Designing a minibinder against a winged helix-turn-helix regulator

Let's begin with the surface that the binder covers. It is a helical stretch of a winged helix-turn-helix transcriptional regulator from Emcibacteraceae, where aromatic and aliphatic side chains lie among small polar groups and negatively charged aspartates. Every structure and binding effect described here is computed, and none has been measured.

Here is the target: MGNQGPEISKSELKKYIDTCVCLNIRKASRAVTRLYDEALQGTGVRYTQLIILMVLDHLDNITVSGLAEELVMDTSTVARNLRPLEKQKLISVIPGKDRRQRIVSLTDKGHDVVKDGLQHWRVAQQKITENFTPDDFLSHLSSINNISDVVQRIAEPSSAVAPVVSPDGFAGPR

And here is the starting binder, 65 residues long: MLTLEEFKARLRELRRNGTFKQQLDLWAQFRRENADGDPEERKEAVQTAFDAMMAIVLGTDPEAQ

Predicted complex (target, then binder):
């Protein structure tokens, strides 16, 4: 290969790949999601669909934008995920008082799918948790949550090294 | 220093009036502060936290209501 500047060796590139926070999280997310999807076979829904239905079961009627906020998803992504659920008659989508709002609710069939899906979900949850001590599992969850907190702090205007009267109030050094 | 009894009381309160993150942070605090404490108390704290947090799934836990 003709080299027109610094070339990163394969060994050096592997270090970047192995330490990439984003790639490691995405790989874990995909592996975990596959386990849950496997447990949900026969229910008629995938994991991402079940989560949407569970949130709707909890919240009752909610706007599509409100659902997007709850799921930490953009509105267009939520809308795309709702189409097959509506086609399966698991949800109902009707106009709100504001003609731009769409109100989403669970149908009776949707409630049944949530109930059935929770049983299958618990199988996947148990498979994961039984492979860790409770202490290790909680530590893993704490670490994942902490990564999210650190990233949120980086995106905020706070630069304090120690607790200060920052309007953001976050004071989690490493 | 957070005692086991204080931890359990605070966790019950957070289950009713707090967030999952607050519960997880409380457990992490107990774990950190009691790392050299009574092993049986640490095991009980871990099990208490695990039971509470694993039962909180989008409001489906009757005991969390």
């Amino acid at each position: 290969m003709g080299n027109q500047g610094p070339e990163i060796s394969k060994s050096e590139l592997k270090k970047y790949i192995d330490t990439c926070v984003c790639l490691n999280i995405r790989k874990a997310s995909r592996a975990v999601t596959r386990l849950y999807d496997e447990a949900l076979q026969g229910t008629g829904v995938r994991y991402t669909q079940l989560i949407i239905l569970m949130v709707l079961d909890h919240l009752d009627n909610i706007t599509v934008s409100g659902l997007a906020e709850e799921l930490v998803m953009d509105t267009s992504t939520v809308a795309r995920n709702l189409r097959p659920l509506e086609k399966q008659k698991l949800i109902s989508v009707i106009p709100g008082k504001d003609r731009r709002q769409r109100i989403v609710s669970l149908t009776d069939k949707g409630h049944d799918v949530v109930k059935d899906g929770l049983q299958h979900w618990r199988v996947a949850q148990q498979k994961i948790t039984e492979n860790f001590t409770p202490d290790d599992f909680l530590s893993h969850l704490s670490s994942i949550n902490n990564i999210s907190d650190v990233v949120q702090r980086i995106a905020e205007p706070s630069s304090a090294v120690a607790p200060v009267v920052s309007p953001d109030g976050f004071a989690g050094p490493r | 220093m957070l005692t086991l009894e204080e931890f359990k009381a605070r966790l019950r309160e957070l289950r009713r009036n707090g967030t999952f993150k607050q519960q997880l942070d409380l457990w992490a605090q107990f774990r950190r502060e009691n790392a050299d404490g009574d092993p049986e108390e640490r095991k009980e704290a871990v099990q208490t936290a695990f039971d509470a947090m694993m039962a909180i799934v989008l409001g489906t836990d009757p005991e969390a209501q």

Two binder helices face the target. On helix 2, K21 and R31 form salt bridges with the target's D149 and D135, respectively. Between them, L24 rests on target L141 and S142, and W27 lies across target D135, L138 and S139. On helix 3, V46 meets target P134 and D135, while F50 covers target T129, P134, F137 and L138. Further along, the binder's M54, V57 and L58 touch the target's F137, W121 and M54, in that order. We compare each trial with the best design so far, the incumbent, and mutations always refer to the binder.

Trial 1 is L24F+F50L+M53L, and the modelled interaction gets weaker. The side chain against target L141 grows, the ring over target P134 and F137 disappears, and a methionine that grazes target L138 becomes branched. All remain hydrophobic, so shape may matter, but the variant has no reliable pose to show us its contacts.

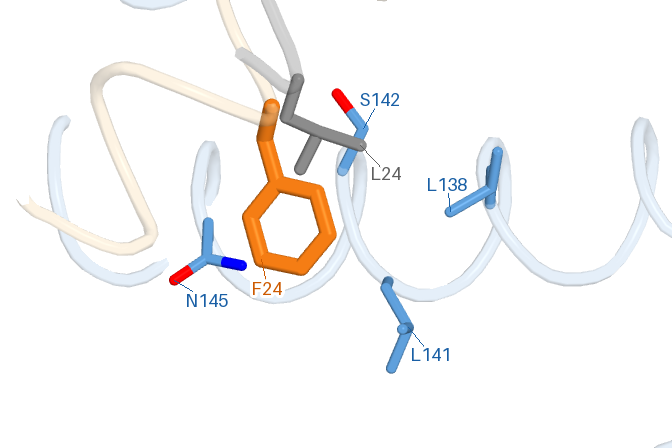
L24F is shown with the old side chain in gray, the new one in orange, and target L138, L141, S142 and N145 in blue. These views use one predicted model apiece and draw its polar contacts as dashes; the text follows the consensus of the predictions, so the two can differ.

In trial 2, L24Y+R31H+M54F makes the modelled interaction much weaker. Histidine is shorter than arginine and mostly neutral, so it probably cannot keep the salt bridge to target D135. Rings also replace the side chains touching target L141 and F137. With the new pose uncertain, we cannot divide the blame.

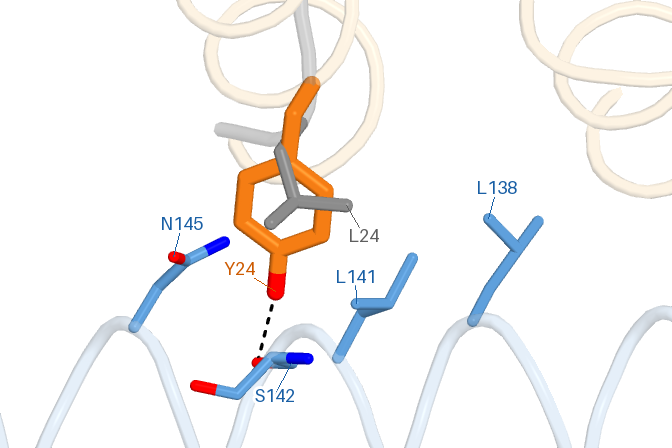
L24Y appears beside target L138, L141, S142 and N145.

Trial 3 combines L24F+R31H, and again the modelled interaction is far weaker. Helix 3 is untouched, so altering the helix 2 residues that meet target L141, S142 and D135 is enough to do the damage. Crowding, lost charge pairing or both could be responsible.

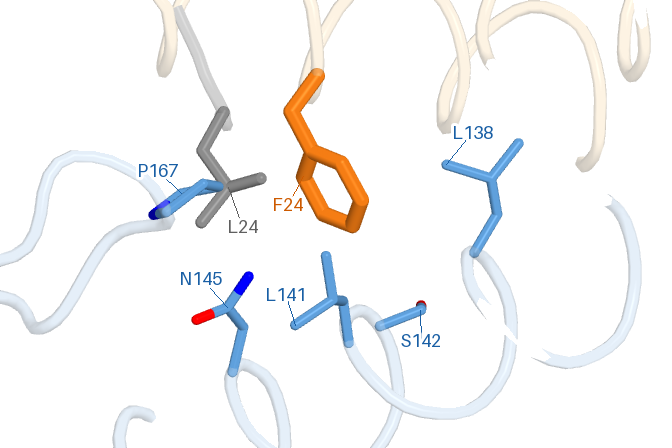
L24F is drawn with target L138, L141, S142, N145 and P167.

With L24M+T60Q in trial 4, the modelled interaction weakens. The binder's T60 sits in a loop and only brushes target L118, so suspicion falls on position 24. A flexible methionine may fit target L141 and S142 less well than leucine does, though no dependable structure supports that reading.

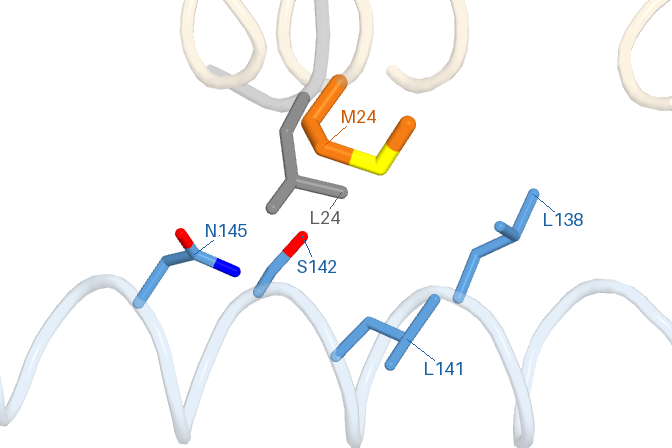
L24M is seen against target L138, L141, S142 and N145.

Trial 5, K21Y+L58M, also gives a weaker modelled interaction. Tyrosine lacks the positive charge that K21 offers target D149, and methionine reshapes the side chain touching target M54. The new arrangement is unclear, and either mutation could account for the loss.

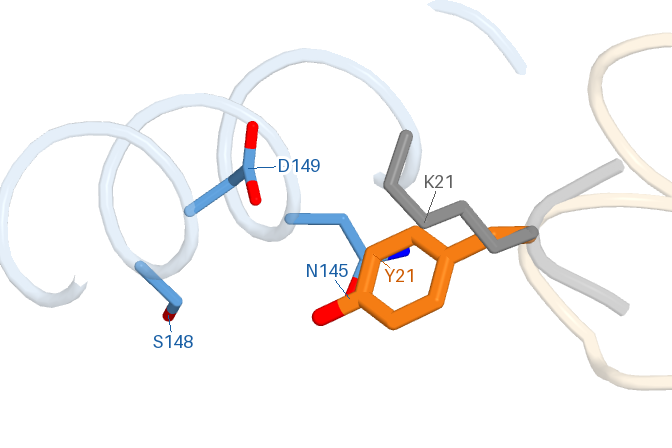
K21Y is shown near target N145, S148 and D149.

For trial 6 we have A45V+M54Q, and the modelled interaction loses strength. The binder's A45, on helix 3, has no consistent partner, whereas its M54 leans on target F137. A polar amide plausibly suits that ring less well than methionine does, although the valine may contribute indirectly.

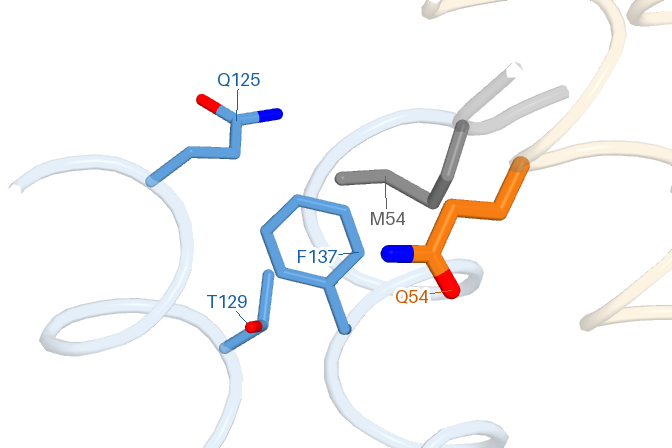
M54Q appears with target Q125, T129 and F137.

Trial 7 brings L24N+F50M+T60N, and the modelled interaction becomes much weaker. Besides changing the loop, it puts a polar group where leucine meets target L141 and removes the ring that spans target T129, P134, F137 and L138. A likely reading is that hydrophobic packing suffers on both helices at once.

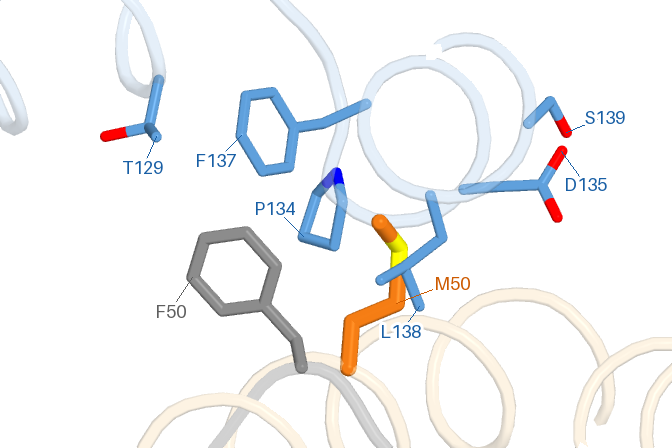
F50M is drawn among target T129, P134, F137 and L138.

In trial 8, W27Y+Q47M+L58W weakens the modelled interaction sharply. The broad tryptophan over target D135, L138 and S139 gives way to a smaller ring, while the leucine near target M54 becomes far bulkier. The binder's Q47, on helix 3, has no steady contact to lose. The variant cannot be placed with confidence, so the cause stays open.

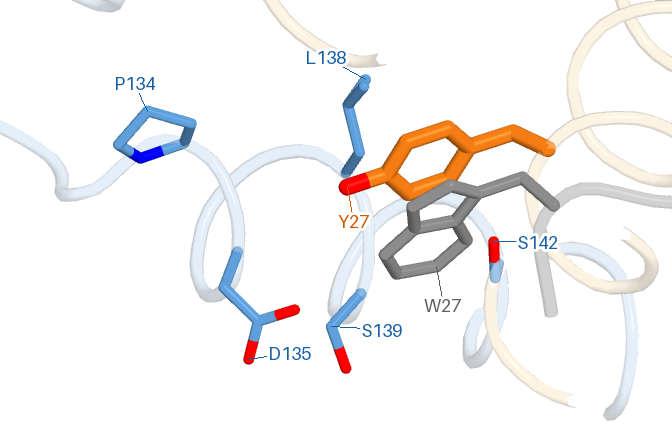
W27Y is shown with target P134, D135, L138, S139 and S142.

Trial 9 is V46I+Q47Y+F50Y, and the modelled interaction comes out far weaker. Each mutation adds bulk to helix 3. V46 and F50 already lie against target P134, so there may be little room for an extra methyl group, or for a hydroxyl that needs a hydrogen-bonding partner.

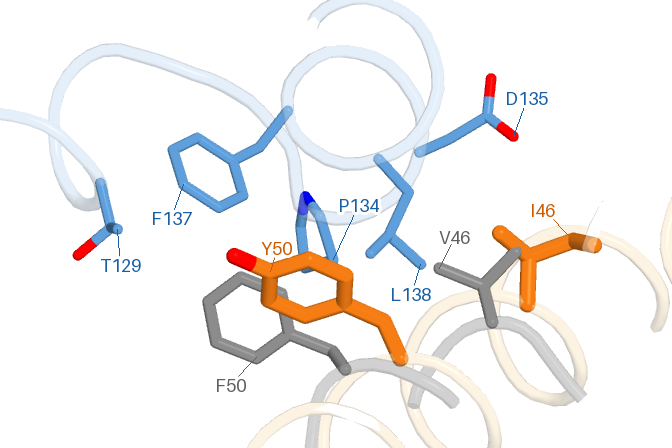
F50Y and V46I appear beside target T129, P134, D135, F137 and L138.

With V46E+M54Y, trial 10 yields a weaker modelled interaction. Glutamate brings a negative charge to a position that touches target D135, which suggests repulsion. Tyrosine also replaces the pliable methionine against target F137, and we have no trustworthy pose to tell these effects apart.

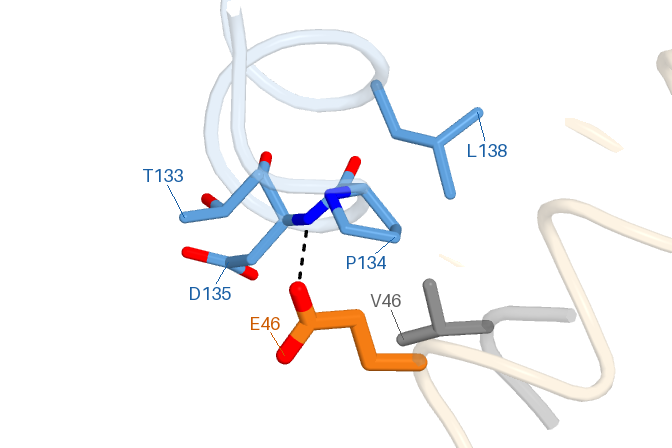
V46E is drawn with target T133, P134, D135 and L138.

Trial 11, L24A+V46I+L58Q, leaves the modelled interaction much weaker. Alanine removes most of the side chain covering target L141 and S142, isoleucine adds bulk by target P134, and glutamine puts a polar group near target M54. Lost hydrophobic contact is a reasonable guess. The starting design is still the incumbent.

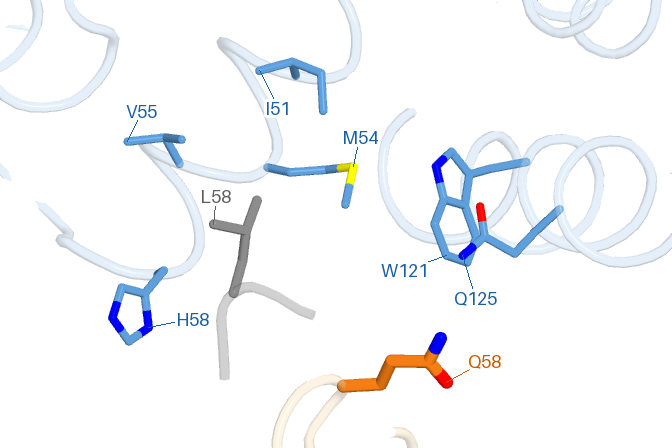
L58Q is shown with the target's I51, M54, V55, H58, W121 and Q125.

Trial 12 is K21R+A49L+L58M, and the modelled interaction gets much stronger. Arginine keeps the salt bridge to target D149 and lies along target N145. On helix 3, where A49 scarcely reaches target L138, leucine now packs against it. Position 58 changes partners, from target M54 to target Q126. Elsewhere, the binder's M53 settles onto target F137, and its V57 gains a backbone hydrogen bond to target R122.

Filling the space beside target L138 is an attractive explanation, but no variant isolates it. Notice, too, that L58M also appears in trial 5 with the opposite outcome, so it guarantees nothing by itself. All three mutations are carried forward in the new incumbent.

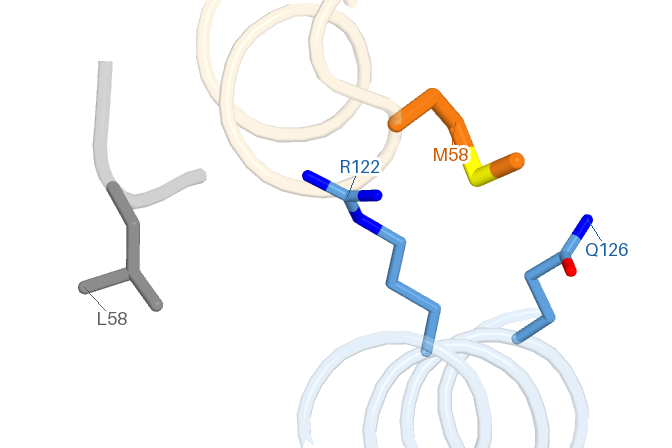
L58M appears near target R122 and Q126.

In trial 13, F20R+M53A+G59A makes the modelled interaction far weaker. In the incumbent, F20 on helix 2 rests on target L141, and M53 on target F137. A charge at the first position and a mere methyl at the second probably strip away that hydrophobic cover. The loop's G59 only skims target R122, though replacing it could restrict the backbone.

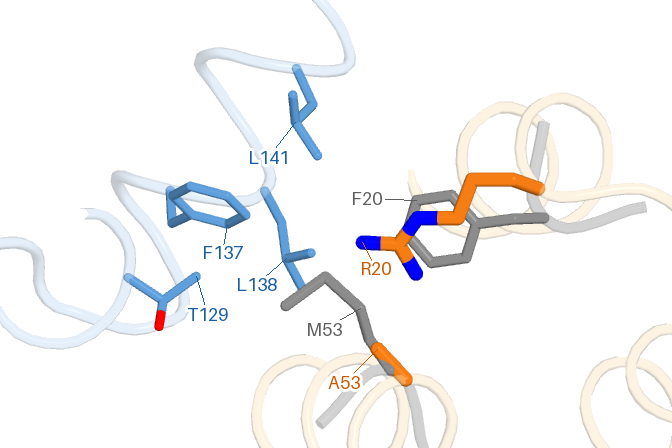
F20R and M53A are drawn with target T129, F137, L138 and L141.

Trial 14 introduces F20E+A28E+V46Y, and the modelled interaction weakens greatly. One glutamate replaces the ring on target L141, and another replaces a helix 2 alanine just within reach of target S142. Tyrosine is also much larger than the valine beside target P134 and D135. Negative charge facing an acidic surface and crowding are both plausible causes, but the pose is too uncertain to say.

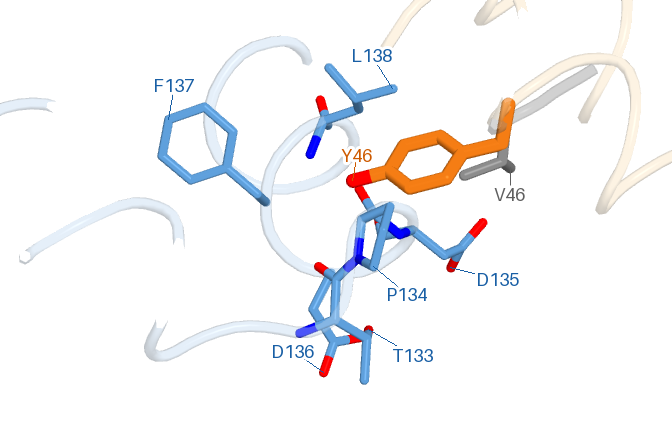
V46Y is shown alongside target T133, P134, D135, D136, F137 and L138.

With R21P+L49M in trial 15, the modelled interaction stays about the same. Methionine keeps the contact with target L138. Proline gives up the salt bridge to target D149 and hardly reaches target N145, while the binder's D25 ends up near the like charge of D149. Binder M58 gains contact with target R122, but binder F50 loses target F137 and binder M54 loses target T129.

These contacts don't explain an even result. It does suggest that the salt bridge at position 21 is dispensable in this setting. Neither mutation is kept.

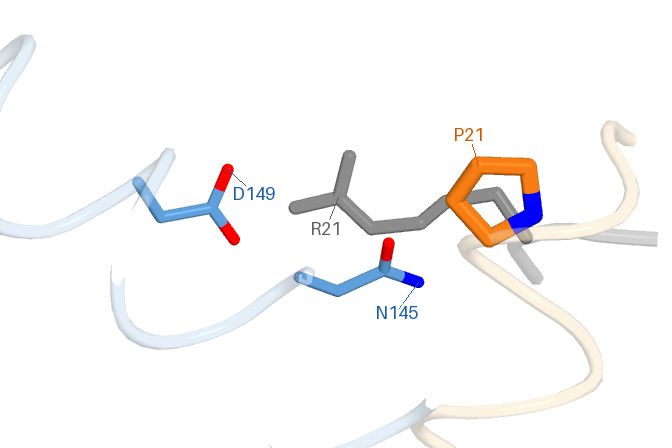
R21P appears with target N145 and D149.

Trial 16 is V46T+M53F, and the modelled interaction grows stronger. Threonine, nearly the same shape as valine, stays against target P134 and D135 and adds a hydrogen bond to D135. That fits what we have seen at position 46, where the larger isoleucine, glutamate and tyrosine all occur in losing variants. Phenylalanine at 53 keeps target F137 and reaches target T129 as well. Binder F20 slips off target L141 and binder F50 off target L138, but the gains apparently outweigh these losses. We cannot credit either mutation alone, and both are kept.

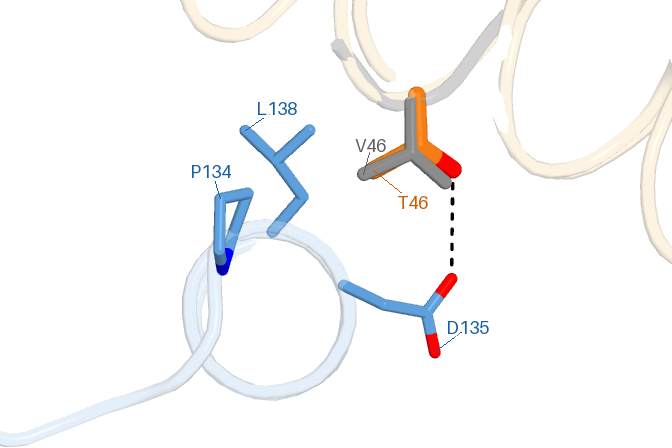
V46T is drawn beside target P134, D135 and L138.

The best design overall is therefore the starting binder with K21R+V46T+A49L+M53F+L58M. Its modelled interaction is much stronger than at the start, and its interface is predicted with confidence.

Here is its sequence: MLTLEEFKARLRELRRNGTFRQQLDLWAQFRRENADGDPEERKEATQTLFDAFMAIVMGTDPEAQ

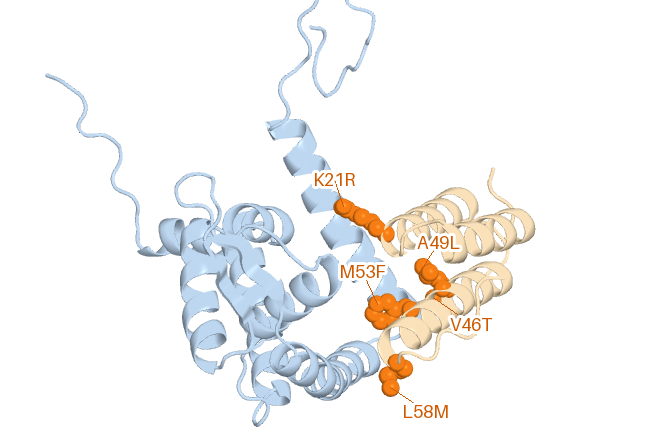
The whole final complex shows the target in pale blue and the binder in pale orange, with the side chains that differ from the start as orange spheres.

So what does this target want from a binder? The predictions favor a closely fitted hydrophobic center. The binder's L24, W27 and L49 gather around target L138, with L24 also covering target L141, while phenylalanines at binder positions 50 and 53 share target T129 and F137. Further along helix 3, M54 meets target T129, M58 meets target Q126, and V57 lies on target W121 and Q125 with a backbone hydrogen bond to target R122.

Around that center, they favor partners for the aspartates: arginine at binder position 31 and a compact, hydrogen-bonding threonine at 46 for target D135, and arginine at 21 for target D149, though that pairing looks negotiable. They disfavor designs that replace L24, W27, R31 or F50, enlarge position 46, or put charged or polar side chains at 20 or 54. Because every trial changes several residues together, these preferences are inferred from combinations, and any one of them is less certain than the overall pattern.